# Fitting a minibinder to a helical surface of mixed chemistry

How does a small protein cover a greasy patch that has charges all around it? Nonpolar side chains benefit from being buried, but charged and polar groups need new partners when they lose their water. That is the problem posed by our target, a hemerythrin-like domain-containing protein from Sphingomonas, whose site combines hydrophobic helical surface, several arginines and exposed backbone.

Here is the target: MRKRIEELIEQHRDVRSALARLTALFDLPYQDAEPHLYAARADIGRRVMRCLKFQDEVVLAPLHERGLLSRIPCSASIESRTRELRLLYSAHIVDWTAGAIAKDWPGYIASAKRLNVLLHELTALKETQLYPEAIRLLDRA

And here is the starting minibinder, 73 residues long: LFFFFAFYSYDELLKIFILMAIAAVFSDAANHGGYSPREIENKLLQAILGAEVLAFDFFQEREREKEKERERR

Folding the sequences together gives this model.
């Protein structure tokens, strides 16, 4: 269990690295950022999908199947924030087309930075509160 | 169907793939007998992320083929 959660934490780092590559473009005028923008966005999406699947398989499904999720005080808050972030990220992708970004580069940057902050905060909560409790509870089984 | 996509911009491909992915989620929900609102929200994010990846991969492959044709001399 501990080794698989360490792999999950590494996947969170991979997502943060992809986000850093995207945010590095924000210091550029739109015309200089645009050729790299969609590769960076796709890379983030790819890493997020992999990370979320692994989290479900390793942490959330096992805890749910054993009825242990309720024993973790932070789990309800994390679930609520995950649902909120999921909706905001979906809307961000749908709303910020290439045409929309071209028309409002500063608005895109602000929207992307807001999501980045929410993701970092949620990831920190998972790593400091959820995953240590998941290791403790699942290793006893 | 792939011939149809040869002329679309990245934005057009992304919109088409997102719409197709959303339709697939709701078709799956109908066949499954329904999902909770939370389950639908999760499936929609996964579908939208997948559509973004596919749209970019398709666009990049098309641009790579164009580059190979220019380099053939």
């Amino acid at each position: 269990m501990r080794k698989r959660i360490e792999e999950l934490i590494e996947q969170h780092r991979d997502v943060r690295s992809a986000l850093a590559r995207l945010t590095a473009l924000f210091d550029l005028p739109y015309q200089d950022a645009e050729p790299h923008l969609y590769a960076a966005r796709a890379d983030i999406g790819r890493r997020v999908m992999r990370c979320l699947k692994f989290q479900d398989e390793v942490v959330l499904a096992p805890l749910h199947e054993r009825g242990l999720l309720s024993r973790i005080p932070c789990s309800a808050s994390i679930e609520s924030r995950t649902r909120e972030l999921r909706l905001l990220y979906s809307a961000h992708i749908v709303d910020w087309t290439a045409g929309a970004i071209a028309k409002d580069w500063p608005g895109y940057i602000a929207s992307a930075k807001r999501l980045n902050v929410l993701l970092h905060e949620l990831t920190a909560l998972k790593e400091t509160q959820l995953y240590p409790e998941a290791i403790r509870l699942l290793d006893r089984a | 169907l792939f011939f149809f996509f040869a002329f679309y911009s990245y934005d057009e491909l992304l919109k088409i793939f997102i719409l197709m992915a959303i339709a697939a989620v709701f078709s799956d929900a109908a066949n499954h007998g329904g999902y909770s609102p939370r389950e639908i929200e999760n499936k929609l994010l996964q579908a939208i992320l997948g559509a973004e990846v596919l749209a970019f991969d398709f666009f990049q492959e098309r641009e790579r083929e164009k580059e190979k044709e220019r380099e053939r001399r």

All structures and binding effects come from predicting and assessing models of the complex, not from measurement. We compare each variant with the reference, the best design so far, which at first is the starting sequence.

## Along the binder's second helix

We begin with F to M at position 56, which is predicted to diminish binding severely. The binder's F56 rests against target Y38, A39 and A42, whereas the methionine variant cannot be placed reliably on the target. Both side chains are hydrophobic, so the broad, rigid ring may be what matters.

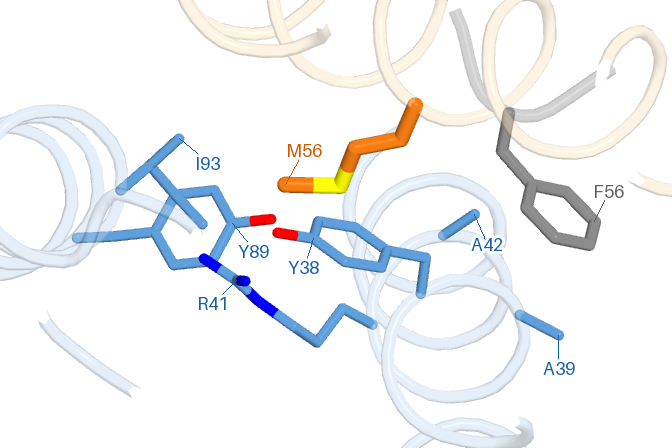
F to M at position 56, with the old side chain in gray, the new in orange, and target Y38, A39, R41, A42, Y89 and I93 in blue. Throughout, dashed lines are the polar contacts of just the one model drawn; only those that persist from model to model count as bonds in the text.

With G to M at position 50, computed binding stays about level. The glycine only grazes target M49, and the methionine settles against it. The extra contact brings no clear benefit, so we keep glycine.

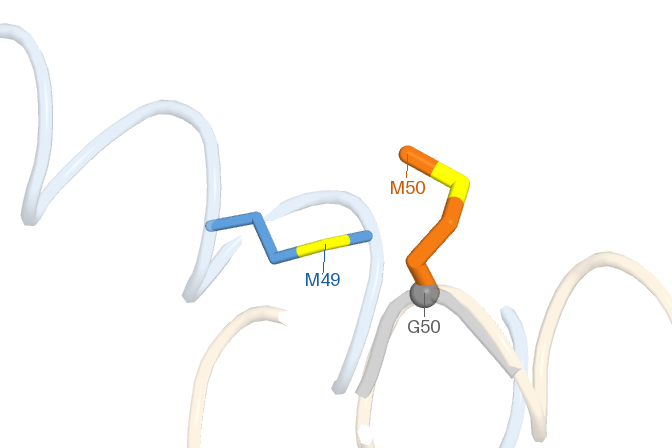
G to M at position 50, beside target M49.

N to R at position 42 makes little predicted difference. The asparagine hydrogen-bonds to target R86. Arginine instead forms a salt bridge with target D56, but brings its positive charge close to R86, and binder E41 stops packing against target R83. The gain and losses plausibly cancel.

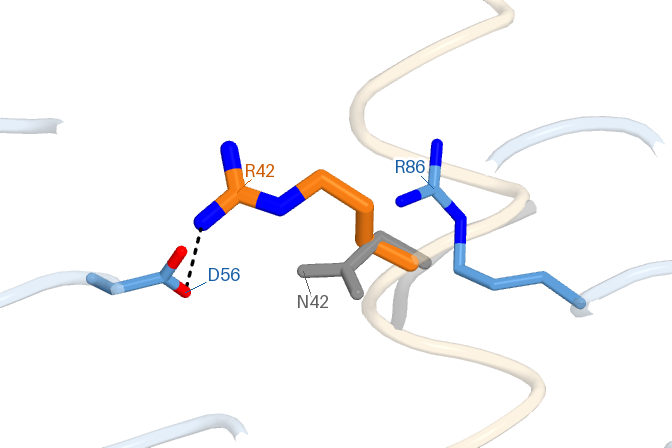
N to R at position 42, with target D56 and R86.

Mutate E to L at position 52, and computed binding goes down sharply. The glutamate lies against target R41 and forms a salt bridge with it; with leucine, no trustworthy arrangement emerges. Perhaps leucine leaves that arginine without a polar partner.

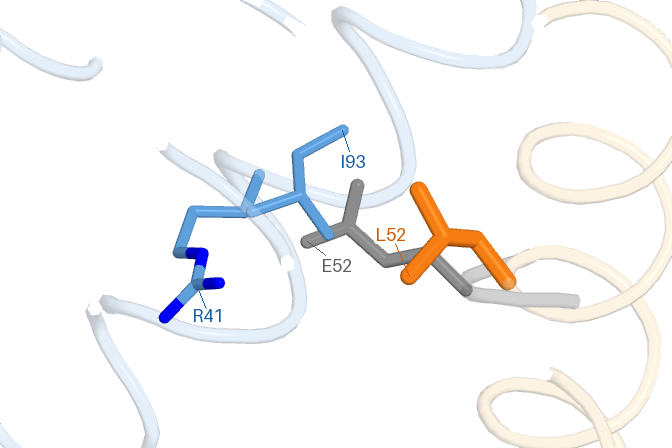
E to L at position 52, overlaid on the reference pose, with target R41 and I93.

L to E at position 49 is predicted to diminish binding greatly. The leucine nestles among target V48, M49, Y89 and I93, while the variant's placement is uncertain. Burying a carboxylate among those hydrophobic side chains is probably too costly.

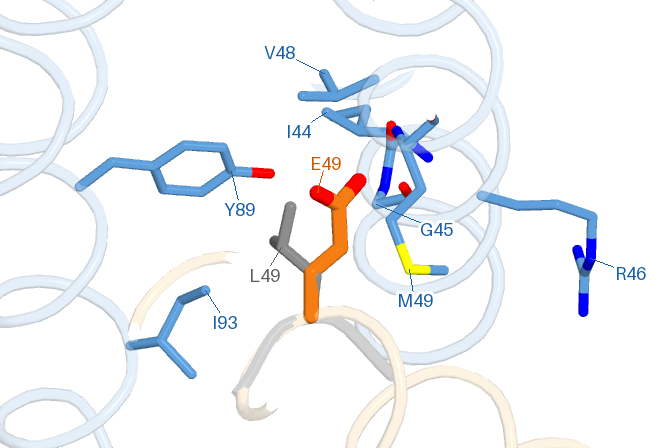
L to E at position 49, overlaid on the reference pose, with target G45, V48, M49, Y89 and I93.

## The binder's first helix

For H to N at position 32, computed binding hardly moves. Neither residue makes lasting contact with the target, which fits a position outside the interface.

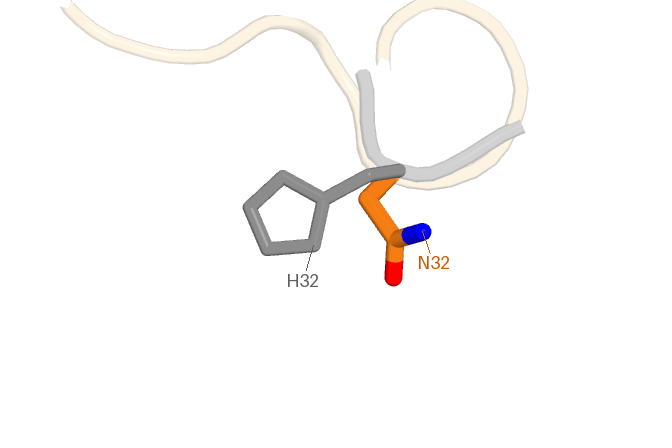
H to N at position 32, with no target residue near enough to draw.

D to A at position 11 sends computed binding far down. The aspartate touches target T97 and A98 and hydrogen-bonds to the backbone of A98 and G99, at the start of a helix, where exposed NH groups typically welcome a carboxylate. Alanine's side chain cannot make those bonds, which may be why the model finds no convincing complex.

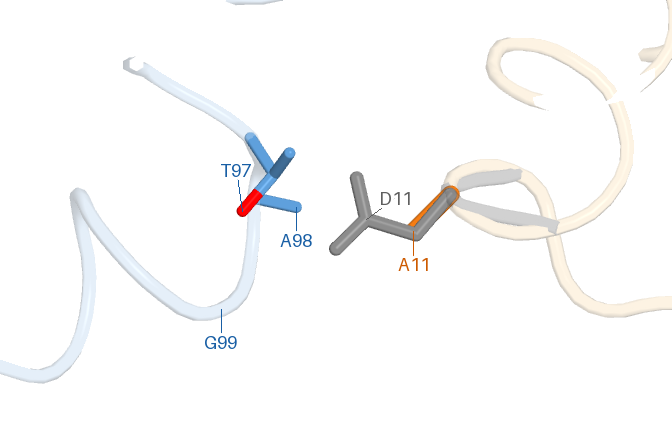
D to A at position 11, overlaid on the reference pose, with target T97, A98 and G99.

## The central patch and the periphery

L to F at position 45 is predicted to boost binding. The leucine lies against target R86 and Y89; phenylalanine keeps both and also reaches target L52, suggesting that it fills spare room. Nearby packing shifts too: binder L49 and V53 gain target G45, and target I93 passes from binder L49 to E52. Binder E41 and E52 lose packing against target R83 and R41, respectively. This variant becomes the reference, and F45 carries forward.

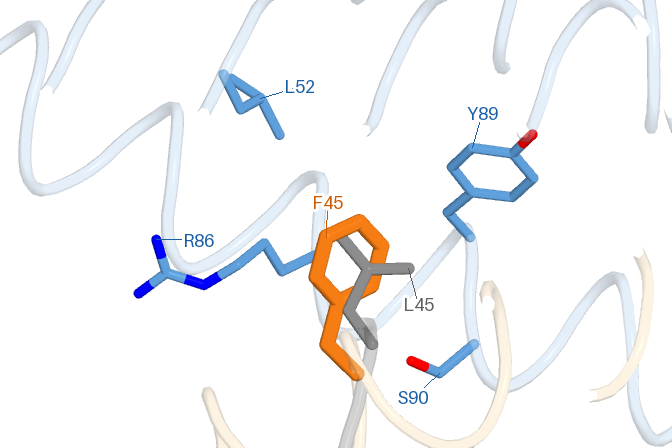
L to F at position 45, with target L52, R86, Y89 and S90.

G to E at position 50 leaves computed binding much as it was. Like methionine earlier, glutamate leans on target M49, and binder E52 and V53 add packing against target R41 and A42. This position seems exposed enough to accept either chemistry.

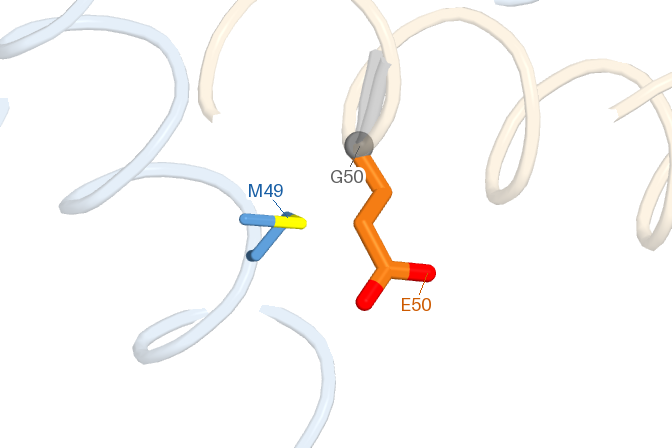
G to E at position 50, beside target M49.

With E to Q at position 52, predicted binding holds steady. Glutamine gives up the salt bridge to target R41 but stays against target I93. Set beside the leucine result, this suggests that polarity matters more than charge, although leucine was tested before F45 was present.

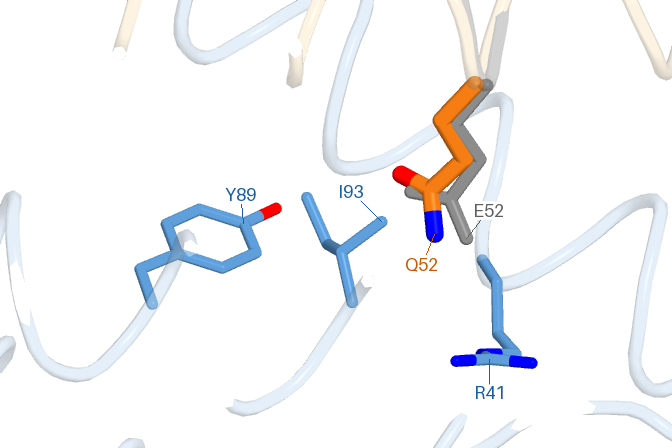
E to Q at position 52, with target R41, Y89 and I93.

F to E at position 3 has no clear effect on computed binding. The chemical change is drastic, but it falls in a binder loop where neither side chain consistently meets the target.

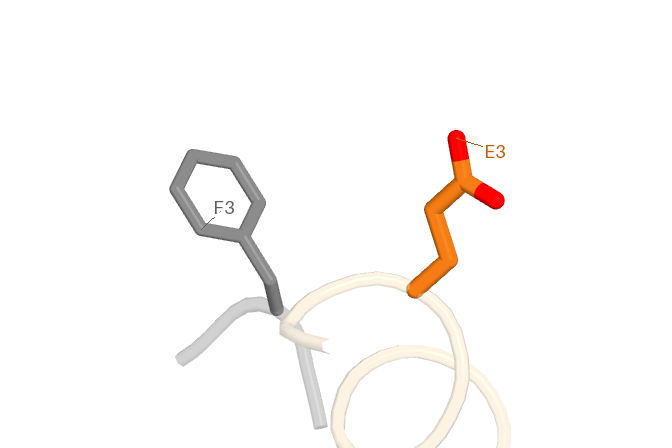
F to E at position 3, with the old binder overlaid on the new pose and no target residue near enough to draw.

## Around the target's T97 loop

Mutate L to Q at position 14, and computed binding goes up. The leucine, in the first helix, has no stable target contact. Glutamine touches target T97 and hydrogen-bonds to the backbone of A98. Meanwhile, binder D11 trades packing against T97 for a hydrogen bond and closes in on target G99, and binder I18 meets target I93. The amide appears to help seat this helix. The new reference carries both Q14 and F45.

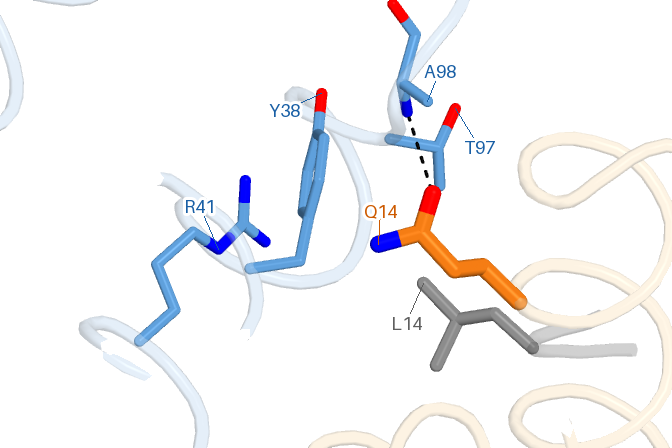
L to Q at position 14, with target Y38, R41, T97 and A98.

K to E at position 15 is predicted to diminish binding. Lysine merely brushes target T97, and glutamate makes no persistent contact, so direct interactions explain little. However, binder D11 loses its hydrogen bond to T97 and its packing against target G99, and binder Q14 slips off T97. The charge reversal may act by unsettling these neighbours.

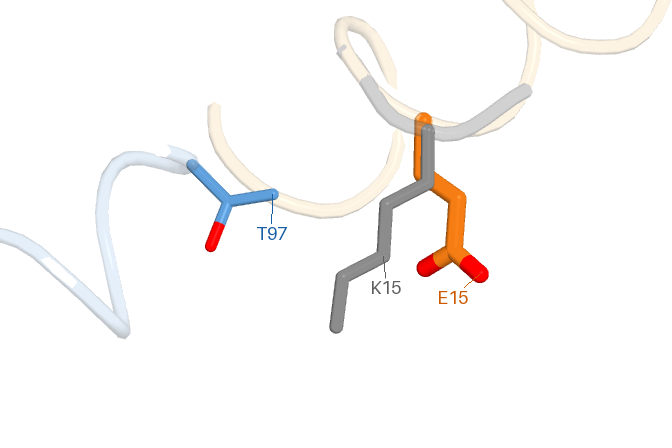
K to E at position 15, beside target T97.

## Across the binding face

With L to Y at position 49, computed binding goes down. Tyrosine retains leucine's contacts with target G45, V48, M49 and Y89 and adds I93, while binder E52 loses its own contact with I93. Touching more is not necessarily fitting better: the bulkier ring or its hydroxyl may sit poorly here.

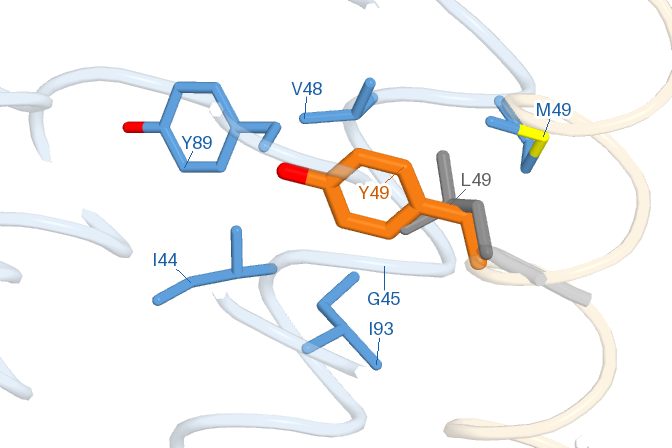
L to Y at position 49, with target I44, G45, V48, M49, Y89 and I93.

R to E at position 38, on the second helix, leaves predicted binding roughly unchanged. A salt bridge with target E79 gives way to like charges side by side, while the glutamate meets target R83 and binder N42 packs against target R86. Either the packing compensates, or this peripheral bridge contributes little.

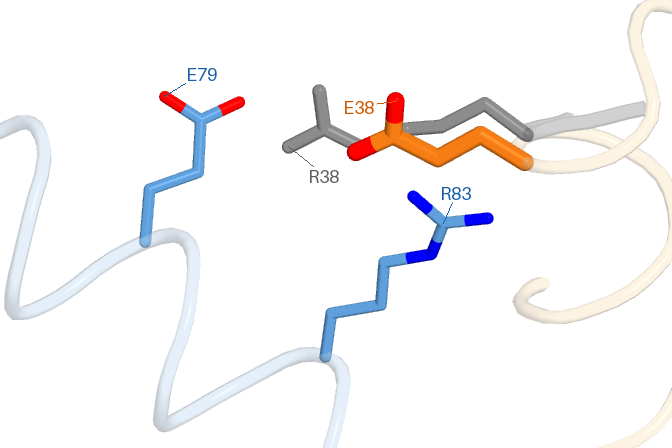
R to E at position 38, with target E79 and R83.

For F to Y at position 56, computed binding is about the same. Both rings cover target Y38, A39 and A42. Together with the methionine variant, this points to a preference for an aromatic side chain.

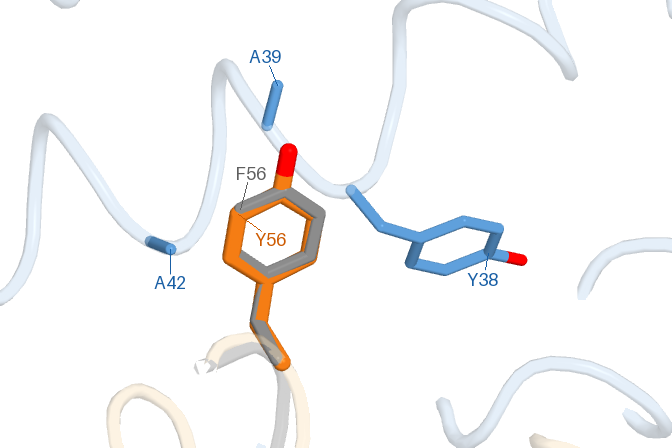
F to Y at position 56, with target Y38, A39 and A42.

Y to F at position 10, on the first helix, is predicted to be essentially neutral. Either ring rests on target Y38, so the hydroxyl appears dispensable.

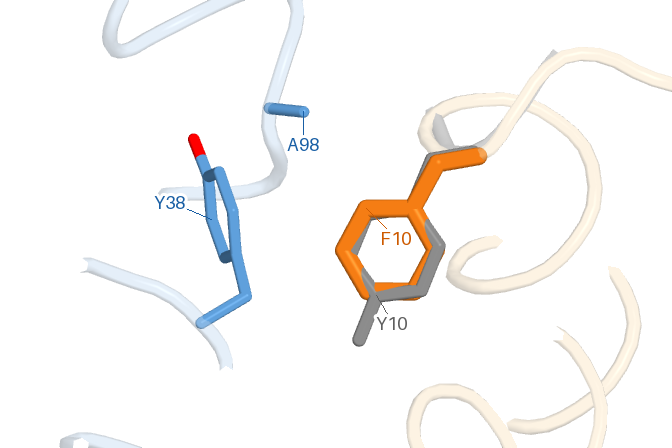
Y to F at position 10, with target Y38 and A98.

D to I at position 11 brings computed binding down. Isoleucine still touches target A98 and G99, but loses the hydrogen bonds to their backbone and to T97. Binder I18 also comes away from target I93 and V94. As with alanine, the missing hydrogen bonds are the likely cost.

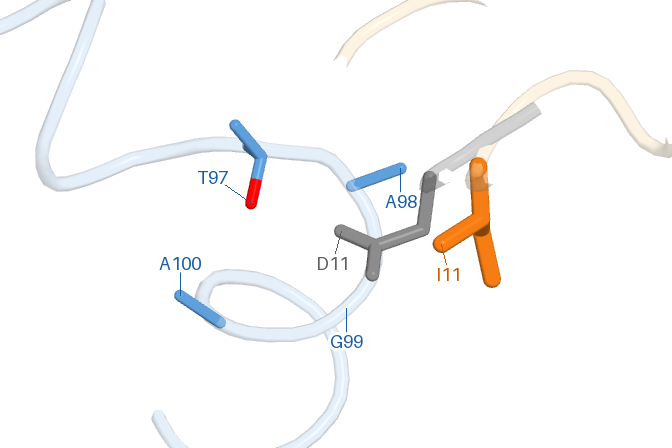
D to I at position 11, with target T97, A98, G99 and A100.

L to P at position 49 is predicted to diminish binding drastically. Proline keeps target M49 and Y89 and picks up I93, but loses G45 and V48, and binder I18, E52 and V53 each shed packing. Lacking a backbone NH, proline probably distorts the helix as well as underfilling the patch.

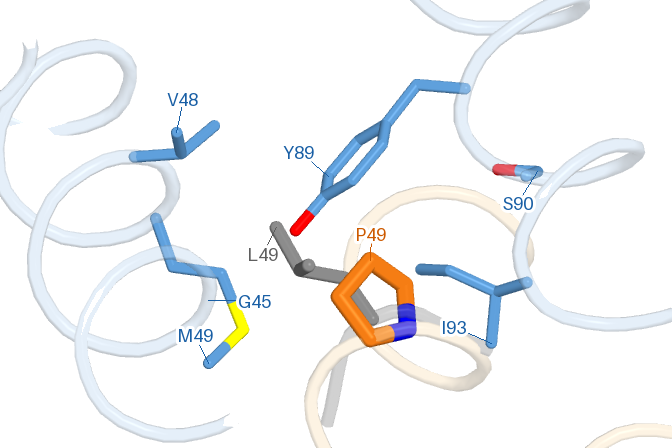
L to P at position 49, with target G45, V48, M49, Y89, S90 and I93.

## The interface as a whole

The best design combines L to F at position 45 with L to Q at position 14. Its computed binding is far above the start's, and its interface is predicted with confidence.

Here is its sequence: LFFFFAFYSYDELQKIFILMAIAAVFSDAANHGGYSPREIENKLFQAILGAEVLAFDFFQEREREKEKERERR

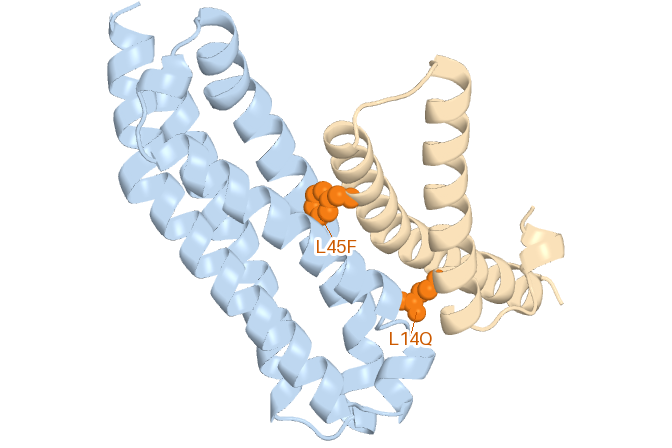
The final complex, with the target in pale blue, the binder in pale orange, and side chains that differ from the start as orange spheres.

So what does this target want? On the binder's second helix, the predictions favor fitted hydrophobic side chains: phenylalanine at 45 reaching target L52, leucine at 49 against target V48, M49 and Y89, and an aromatic ring at 56 over target Y38, A39 and A42. At 52, beside target R41, they favor a polar residue, either glutamate or glutamine.

On the first helix, they favor hydrogen-bonding side chains, aspartate at 11 and glutamine at 14, facing target T97 through G99. Binder positions 3, 10, 32, 38, 42 and 50 tolerate the mutations tried, while I18, E41, I48, V53 and D57 make contacts whose importance is untested.

The models advise against glutamate, tyrosine or proline at binder position 49, methionine at 56 and glutamate at 15, and against replacing the polar side chains at 11 and 52 with nonpolar ones.